Minibinder mutations against a TNase-like domain-containing protein

The starting design is a 68-residue minibinder that rests two helices and their connecting loop against the target, a TNase-like domain-containing protein. Nothing has been tested at the bench: all structures and effects on binding are computed.

Target sequence: MPERVQAVAVRQVVDGDTLRLSDGRSVRLIGINAPEIGRKGRPSEPYAEAAKKRLQALVKASDGRVGLVPGVEPKDKYGRILAHIYGRTGNNLEAQLLSEGLGYQVAIAPNVQLSGCQQQAEQQARKARAGLWRQSPVTP

Starting design: MSEKEKRDLEYLLQFIGQIAEEKEYVEKEGLDENYPEYMAWRHAVKYAADHFGLTEEEVEELVKEHQQ

A model of the two together, with the target as the first chain:
Amino acid sequence: MPERVQAVAVRQVVDGDTLRLSDGRSVRLIGINAPEIGRKGRPSEPYAEAAKKRLQALVKASDGRVGLVPGVEPKDKYGRILAHIYGRTGNNLEAQLLSEGLGYQVAIAPNVQLSGCQQQAEQQARKARAGLWRQSPVTP
Amino acid sequence: MSEKEKRDLEYLLQFIGQIAEEKEYVEKEGLDENYPEYMAWRHAVKYAADHFGLTEEEVEELVKEHQQ
Repeated sequence: MPERVQAVAVRQVVDGDTLRLSDGRSVRLIGINAPEIGRKGRPSEPYAEAAKKRLQALVKASDGRVGLVPGVEPKDKYGRILAHIYGRTGNNLEAQLLSEGLGYQVAIAPNVQLSGCQQQAEQQARKARAGLWRQSPVTP
Repeated sequence: MSEKEKRDLEYLLQFIGQIAEEKEYVEKEGLDENYPEYMAWRHAVKYAADHFGLTEEEVEELVKEHQQ
């Protein structure tokens, strides 16, 4: 059981897989790739803005704070914190976005502690044809 | 590359290889790159390339080798 849960205040939801904390640190959510927000005249990928808005709503529902559990490798080469984040009720927010079809699962060792439940969350979205998976030609 | 990095890479290649089967299905059906199976694969390749300091093409080739 991880005993390193830190309650931290969120200053900004940057996109569906990146947060900026009130103390200035950037957090990259483990296990999810959000669709890319458009820049410089390039359109956003489908559901990119929806993923960002949903994460904003989840953070707001948690009073602007999230539980933060760093990964086994806790920083990437850009200095971002690699972590799982949790709402006030203890729900993993990456898995919640995955279950709603608002991101793609990614599993990169050694930060694979939640890969099983995150895979199940994405499969739930695929089966329900939620979000991104609405256009899938593959029958679940 | 360290032994740890080799193990982490092998884990990732297995993960991407599993996604590639669905992406290949989409390609066989003549469907375009906007389908979520293709995008899932493309995002995984891009993240892997960035994480390991490889090009996307190098990741794609390694996945093909691993799938044999």

The binder's first helix lays Tyr11, Leu12 and Phe15 along the target's Gln105–Ala109 stretch, while its loop touches target Pro137. Its second helix runs from target Leu132 and Trp133, across Tyr104, to Lys77 and Tyr78. Each trial mutates the incumbent, the best design so far, beginning with this one.

Trial 1. Phe15→Trp/Pro36→Tyr enlarges two binder residues: Phe15, on target Gln105, Val106 and Ala107, and Pro36, against Leu132, Trp133 and Ser136. Evaluated together, the mutations are predicted to hurt binding badly. No reliable pose emerges, so new contacts cannot be read. Either larger ring may crowd its site, and the pair is dropped.

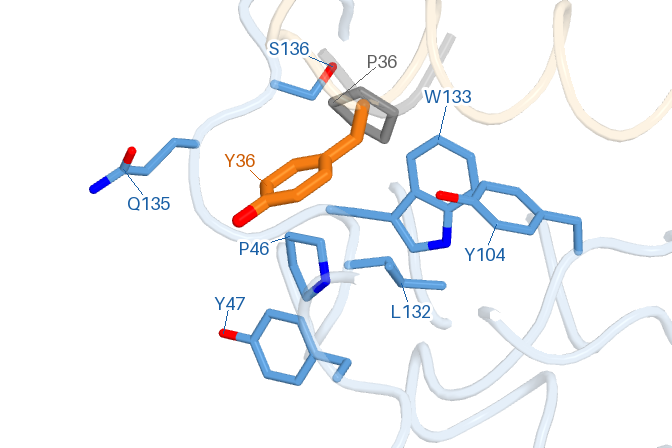
Pro36→Tyr near Tyr104, Leu132 and Trp133, with the old side chain gray, the new one orange and target residues blue. The close-ups each come from a single predicted structure, whose polar contacts are dashed; a bond that most other predictions lack is treated as absent in the text.

Trial 2. Ala40→Lys lengthens a second-helix residue that touches target Tyr104. The computed outcome for target engagement is an improvement. Lys40 keeps that contact and forms a salt bridge with target Glu122, despite the positive Arg126 nearby. Its long chain probably helps by reaching a polar partner that alanine cannot. This design becomes the incumbent.

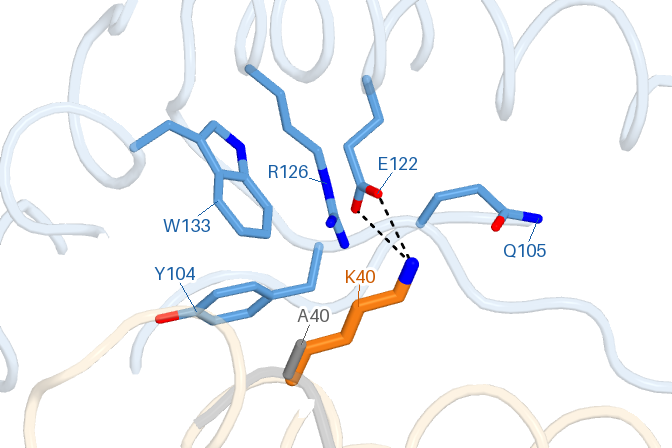
Ala40→Lys beside target Tyr104, Glu122 and Arg126.

Trial 3. Met39→Lys puts a charge on a second-helix position lying against target Glu45 and Tyr104. When it enters the incumbent, predicted binding holds steady. Lys39 pairs with Glu45 and still touches Tyr104, but the salt bridge may only repay the cost of taking the charges out of water. Met39 stays.

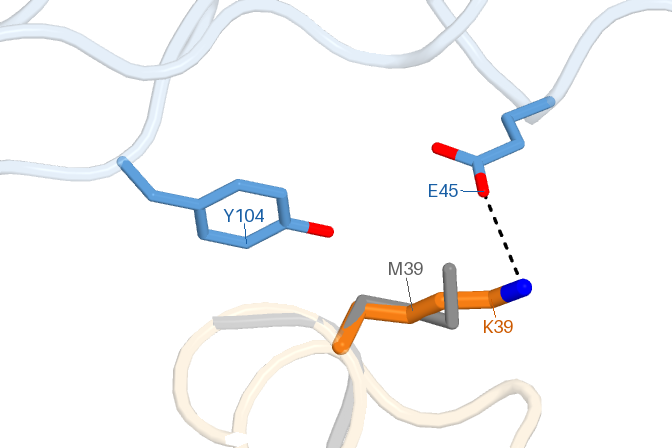
Met39→Lys with target Glu45 and Tyr104.

Trial 4. Asp8→Glu/Lys40→Ala extends a first-helix acid touching target Ala109 and shortens the lysine that contacts Tyr104 and Glu122. Modelling suggests poorer binding. Glu8 still touches Ala109, while Ala40 retains only Tyr104. Given trial 2, the missing reach at position 40 is the likelier cause. Neither mutation is kept.

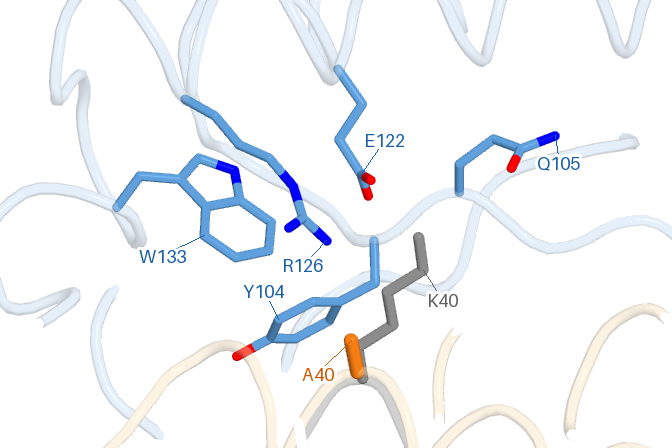
Lys40→Ala facing target Tyr104, Glu122 and Arg126.

Trial 5. Lys40→Glu reverses the binder charge that pairs with target Glu122 and lies near Arg126. With it, predicted affinity stays about where it was. Glu40 bridges to Arg126 instead, sits near the like-charged Glu122, keeps Tyr104 and hydrogen-bonds to the Gln105 backbone. The site offers both charges, which may explain why either long, charged side chain serves. Lys40 remains.

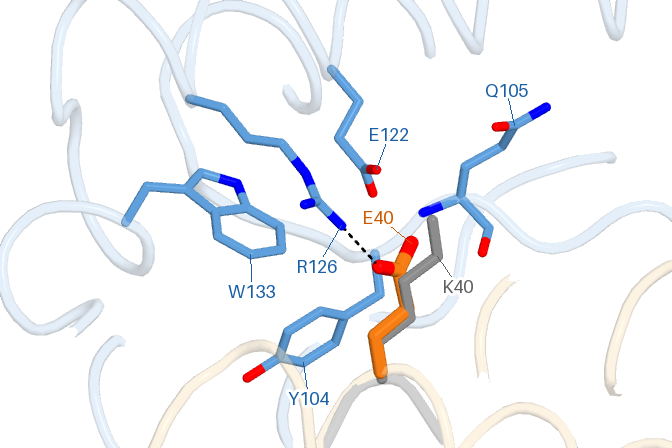
Lys40→Glu among target Gln105, Glu122 and Arg126.

Trial 6. Asp8→Trp places a large aromatic on the first helix, where the aspartate touches target Ala109. The target is expected to find this binder an essentially unchanged partner. Trp8 spreads over Glu73, Ala109 and Pro110, yet the added contact brings no clear benefit, perhaps because it lies at the exposed rim. Asp8 is retained.

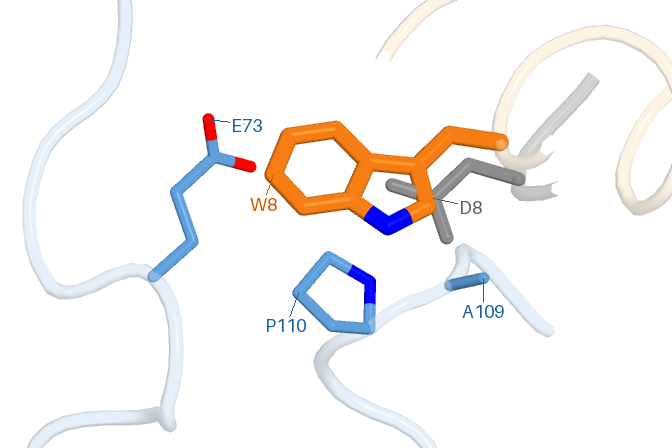
Asp8→Trp next to target Glu73, Ala109 and Pro110.

Trial 7. Glu37→Asp/Lys40→Tyr alters two second-helix residues. Glu37 touches target Trp133 and hydrogen-bonds to Ser136, while Lys40 contacts Tyr104 and Glu122. The pair is predicted to hurt binding severely. Asp37 keeps the Ser136 bond but trades Trp133 for Val138. Tyr40 touches Tyr104, Gln105, Arg126 and Trp133, with a hydrogen bond to Glu122 replacing the salt bridge. A rigid ring may suit this charged site poorly, though the shorter acid could also be responsible. Both are discarded.

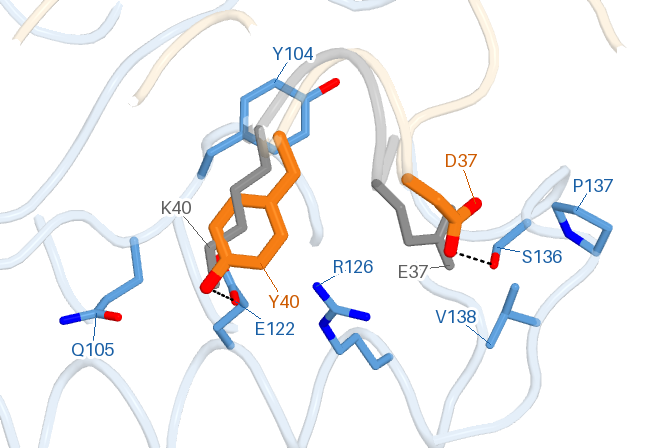
Glu37→Asp/Lys40→Tyr with target Tyr104, Glu122, Arg126 and Ser136.

Trial 8. Tyr25→Gln/Pro36→Arg replaces a first-helix ring on target Val138 and the proline nestled against Leu132, Trp133, Gln135 and Ser136. The modelled outcome for engagement is a large loss, with no trustworthy pose. As in trial 1, a bulky residue displaces Pro36, hinting that this site needs something compact, but neither trial isolates it. The incumbent stands.

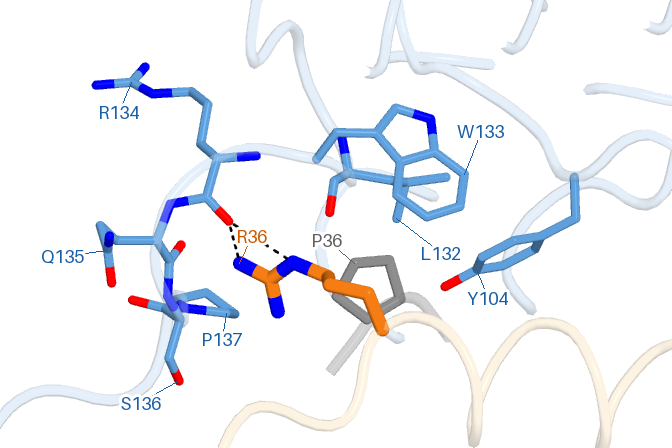
Pro36→Arg near target Leu132, Trp133, Gln135 and Ser136.

Trial 9. Met39→Phe/Tyr47→Asp changes the methionine on target Glu45 and Tyr104 and a second-helix tyrosine on Ile108. When both are introduced, predicted binding improves. Phe39 adds target Pro46 to its contacts, and Asp47 hydrogen-bonds to Asn33 while still touching Ile108. Binder Pro36 also gains Tyr104, although Glu37 loses Trp133. Fuller packing or the new polar bond could be responsible; this trial cannot separate them. Both mutations enter the incumbent.

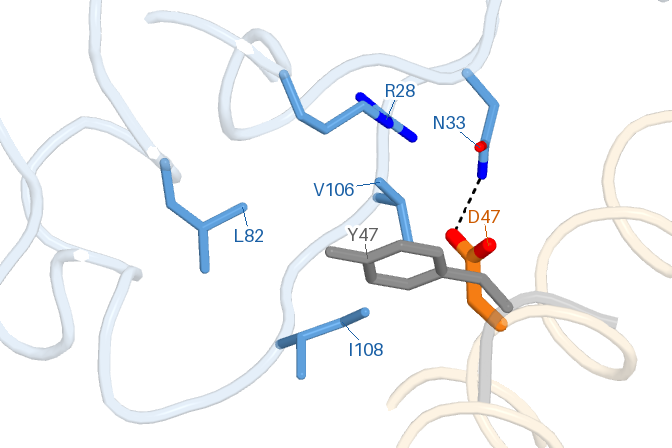
Tyr47→Asp among target Arg28, Asn33 and Ile108.

Trial 10. Glu37→Val/Lys40→Phe makes two binder positions hydrophobic, where Glu37 hydrogen-bonds to target Ser136 and Lys40 lies on Tyr104 and pairs with Glu122. Modelling points to far poorer binding, and the complex cannot be placed with confidence. Neither new side chain can make those polar bonds, a plausible cause, though their shares are unknown. The pair is set aside.

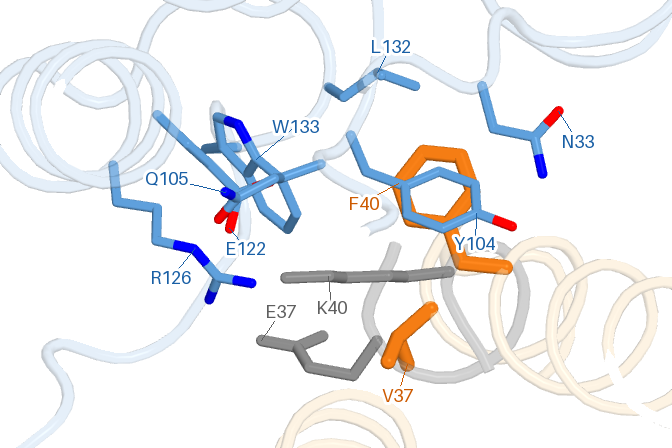
Glu37→Val/Lys40→Phe near target Tyr104, Glu122, Arg126 and Trp133.

Trial 11. Tyr11→Ile/Ala44→Tyr removes a first-helix ring lying on target Ala107, Ala109 and Val112, and enlarges a second-helix residue that only grazes Asn33. With these mutations, computed affinity falls. Ile11 holds only Ala109, while Tyr44 touches Val106 and hydrogen-bonds to the Gln105 backbone. Binder Asp8 and Leu12 lose their contacts with Ala109 and Ile108. Either lost coverage or added bulk may unsettle the first helix, and neither mutation is kept.

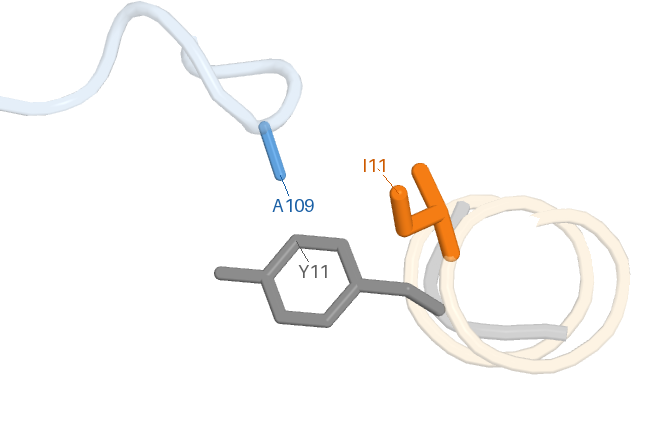
Tyr11→Ile beside target Ala109, with the old binder laid onto the new pose.

Trial 12. Tyr35→Phe removes the hydroxyl from a binder loop residue resting on target Gln135 and Pro137. The target is predicted to hold this binder about as tightly as before. Phe35 only brushes those two residues, suggesting that the tyrosine's contacts contribute little. The incumbent is unchanged.

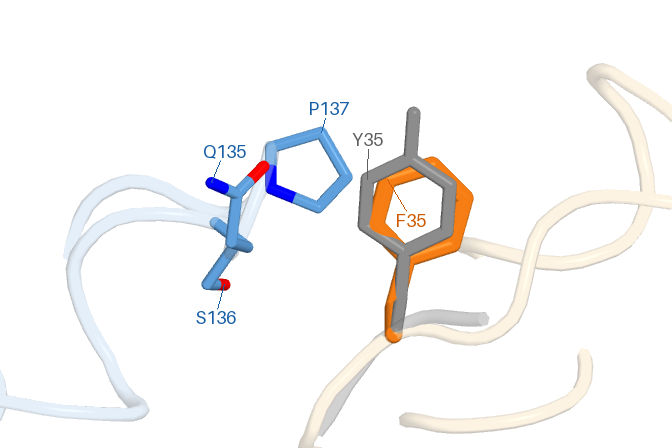
Tyr35→Phe alongside target Gln135, Ser136 and Pro137.

Trial 13. Asp50→Ala trims a second-helix residue that has a salt bridge and backbone hydrogen bond with target Lys77, and touches and hydrogen-bonds to Tyr78. In the model, this neither helps nor hurts binding. Ala50 has just a glancing contact with Lys77, so those bonds appear dispensable, perhaps because water readily replaces them. Asp50 stays.

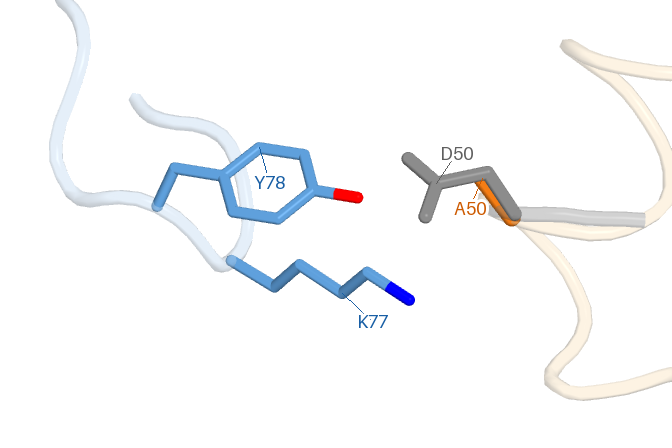
Asp50→Ala opposite target Lys77 and Tyr78.

Trial 14. Phe39→Lys exchanges the binder ring on target Glu45, Pro46 and Tyr104 for a flexible, charged chain. The predicted outcome is no real change in engagement. Lys39 gives up Pro46, keeps Tyr104 and forms a salt bridge with Glu45. Since lysine matches both methionine and phenylalanine here, the gain in trial 9 probably comes mainly from Tyr47→Asp. Phe39 remains.

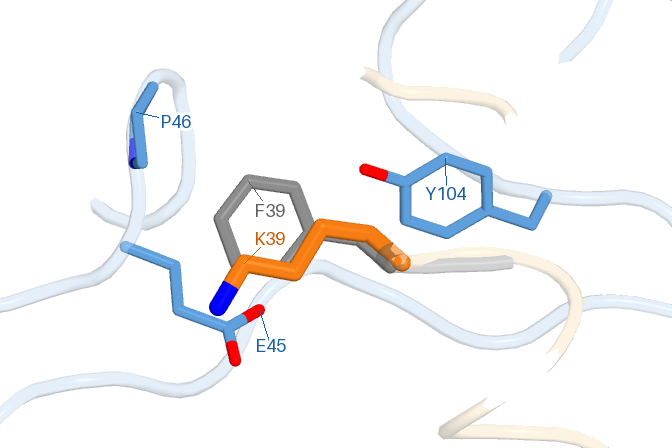
Phe39→Lys with target Glu45, Pro46 and Tyr104.

Trial 15. Tyr35→Ala removes the whole ring from the loop position on target Gln135 and Pro137. Once it is introduced, modelled binding improves. Ala35 keeps Pro137, and the first helix shifts its contacts. Binder Glu29 gains Val138, Phe15 gains Ile108, and Tyr11 trades Ala107 and Val112 for Pro110, while Asp8 leaves Ala109. Since phenylalanine makes no difference, shedding the ring may be what lets the binder settle better. This design becomes the incumbent.

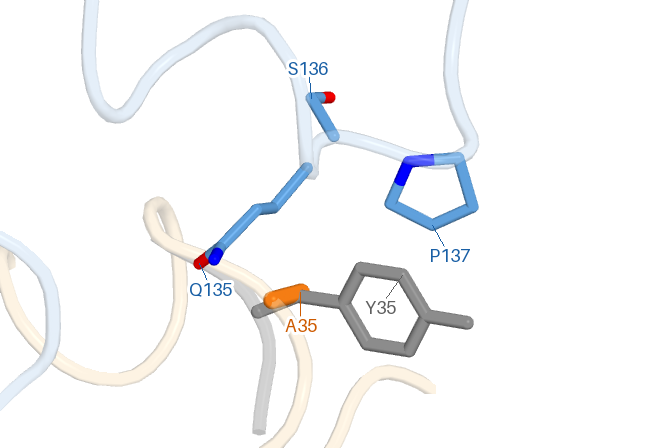
Tyr35→Ala alongside target Gln135, Ser136 and Pro137.

Trial 16. His51→Lys lengthens a second-helix residue that leans on target Ile108. Modelling suggests much the same binding. Lys51 keeps Ile108, bridges to Glu73 and hydrogen-bonds to the Ala109 backbone. Meanwhile, the first-helix contact changes of trial 15 reverse, which may offset the new bonds or mean that those shifts matter little. His51 is retained.

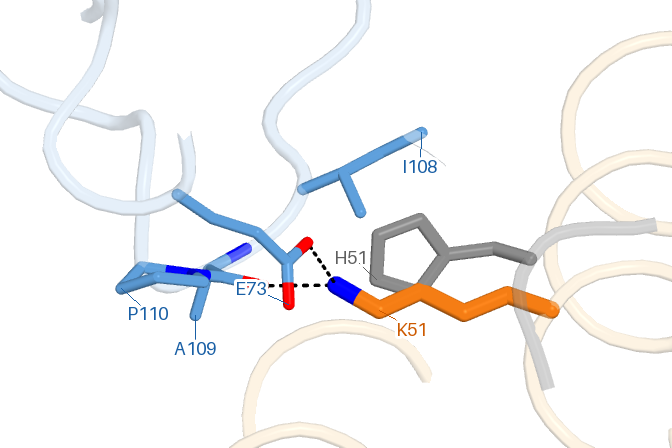
His51→Lys among target Glu73, Ile108 and Ala109.

The best design overall comes from trial 15 and carries Tyr35→Ala/Met39→Phe/Ala40→Lys/Tyr47→Asp. It is predicted to bind far better than the starting design, with a confidently modelled interface.

Final design: MSEKEKRDLEYLLQFIGQIAEEKEYVEKEGLDENAPEYFKWRHAVKDAADHFGLTEEEVEELVKEHQQ

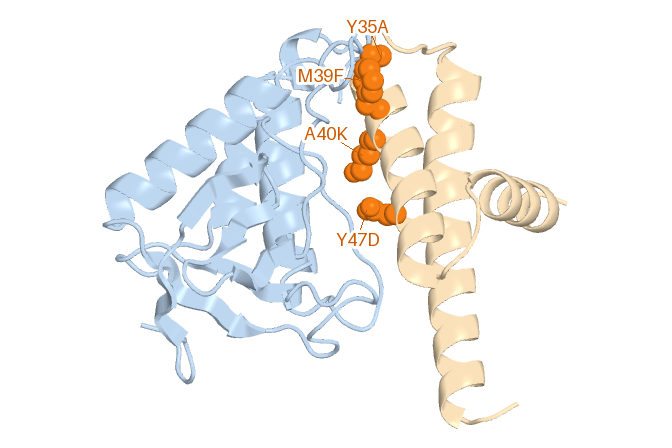
The final complex, with the target pale blue, the binder pale orange and side chains that differ from the start as orange spheres.

The predictions favor a binder whose second helix covers target Tyr104 with positions 36, 39, 40 and 43. Position 40 wants a long, charged side chain, lysine or glutamate, that reaches target Glu122 or Arg126. Position 39 accepts methionine, phenylalanine or lysine. Aspartate appears favored over tyrosine at 47, where it bonds to target Asn33, and alanine is preferred to a ring at loop position 35.

The predictions also support keeping binder Pro36 against target Leu132 and Trp133, Glu37 bonded to Ser136, and Tyr11 and Phe15 over the Val106–Pro110 stretch, although these were only mutated in pairs. On similarly paired evidence, they argue against bulk at 36 or 44, an aromatic at 40 and loss of the Tyr25 ring. Extra contacts at 8 or 51 bring no computed gain, and the polar bonds at 50 appear optional.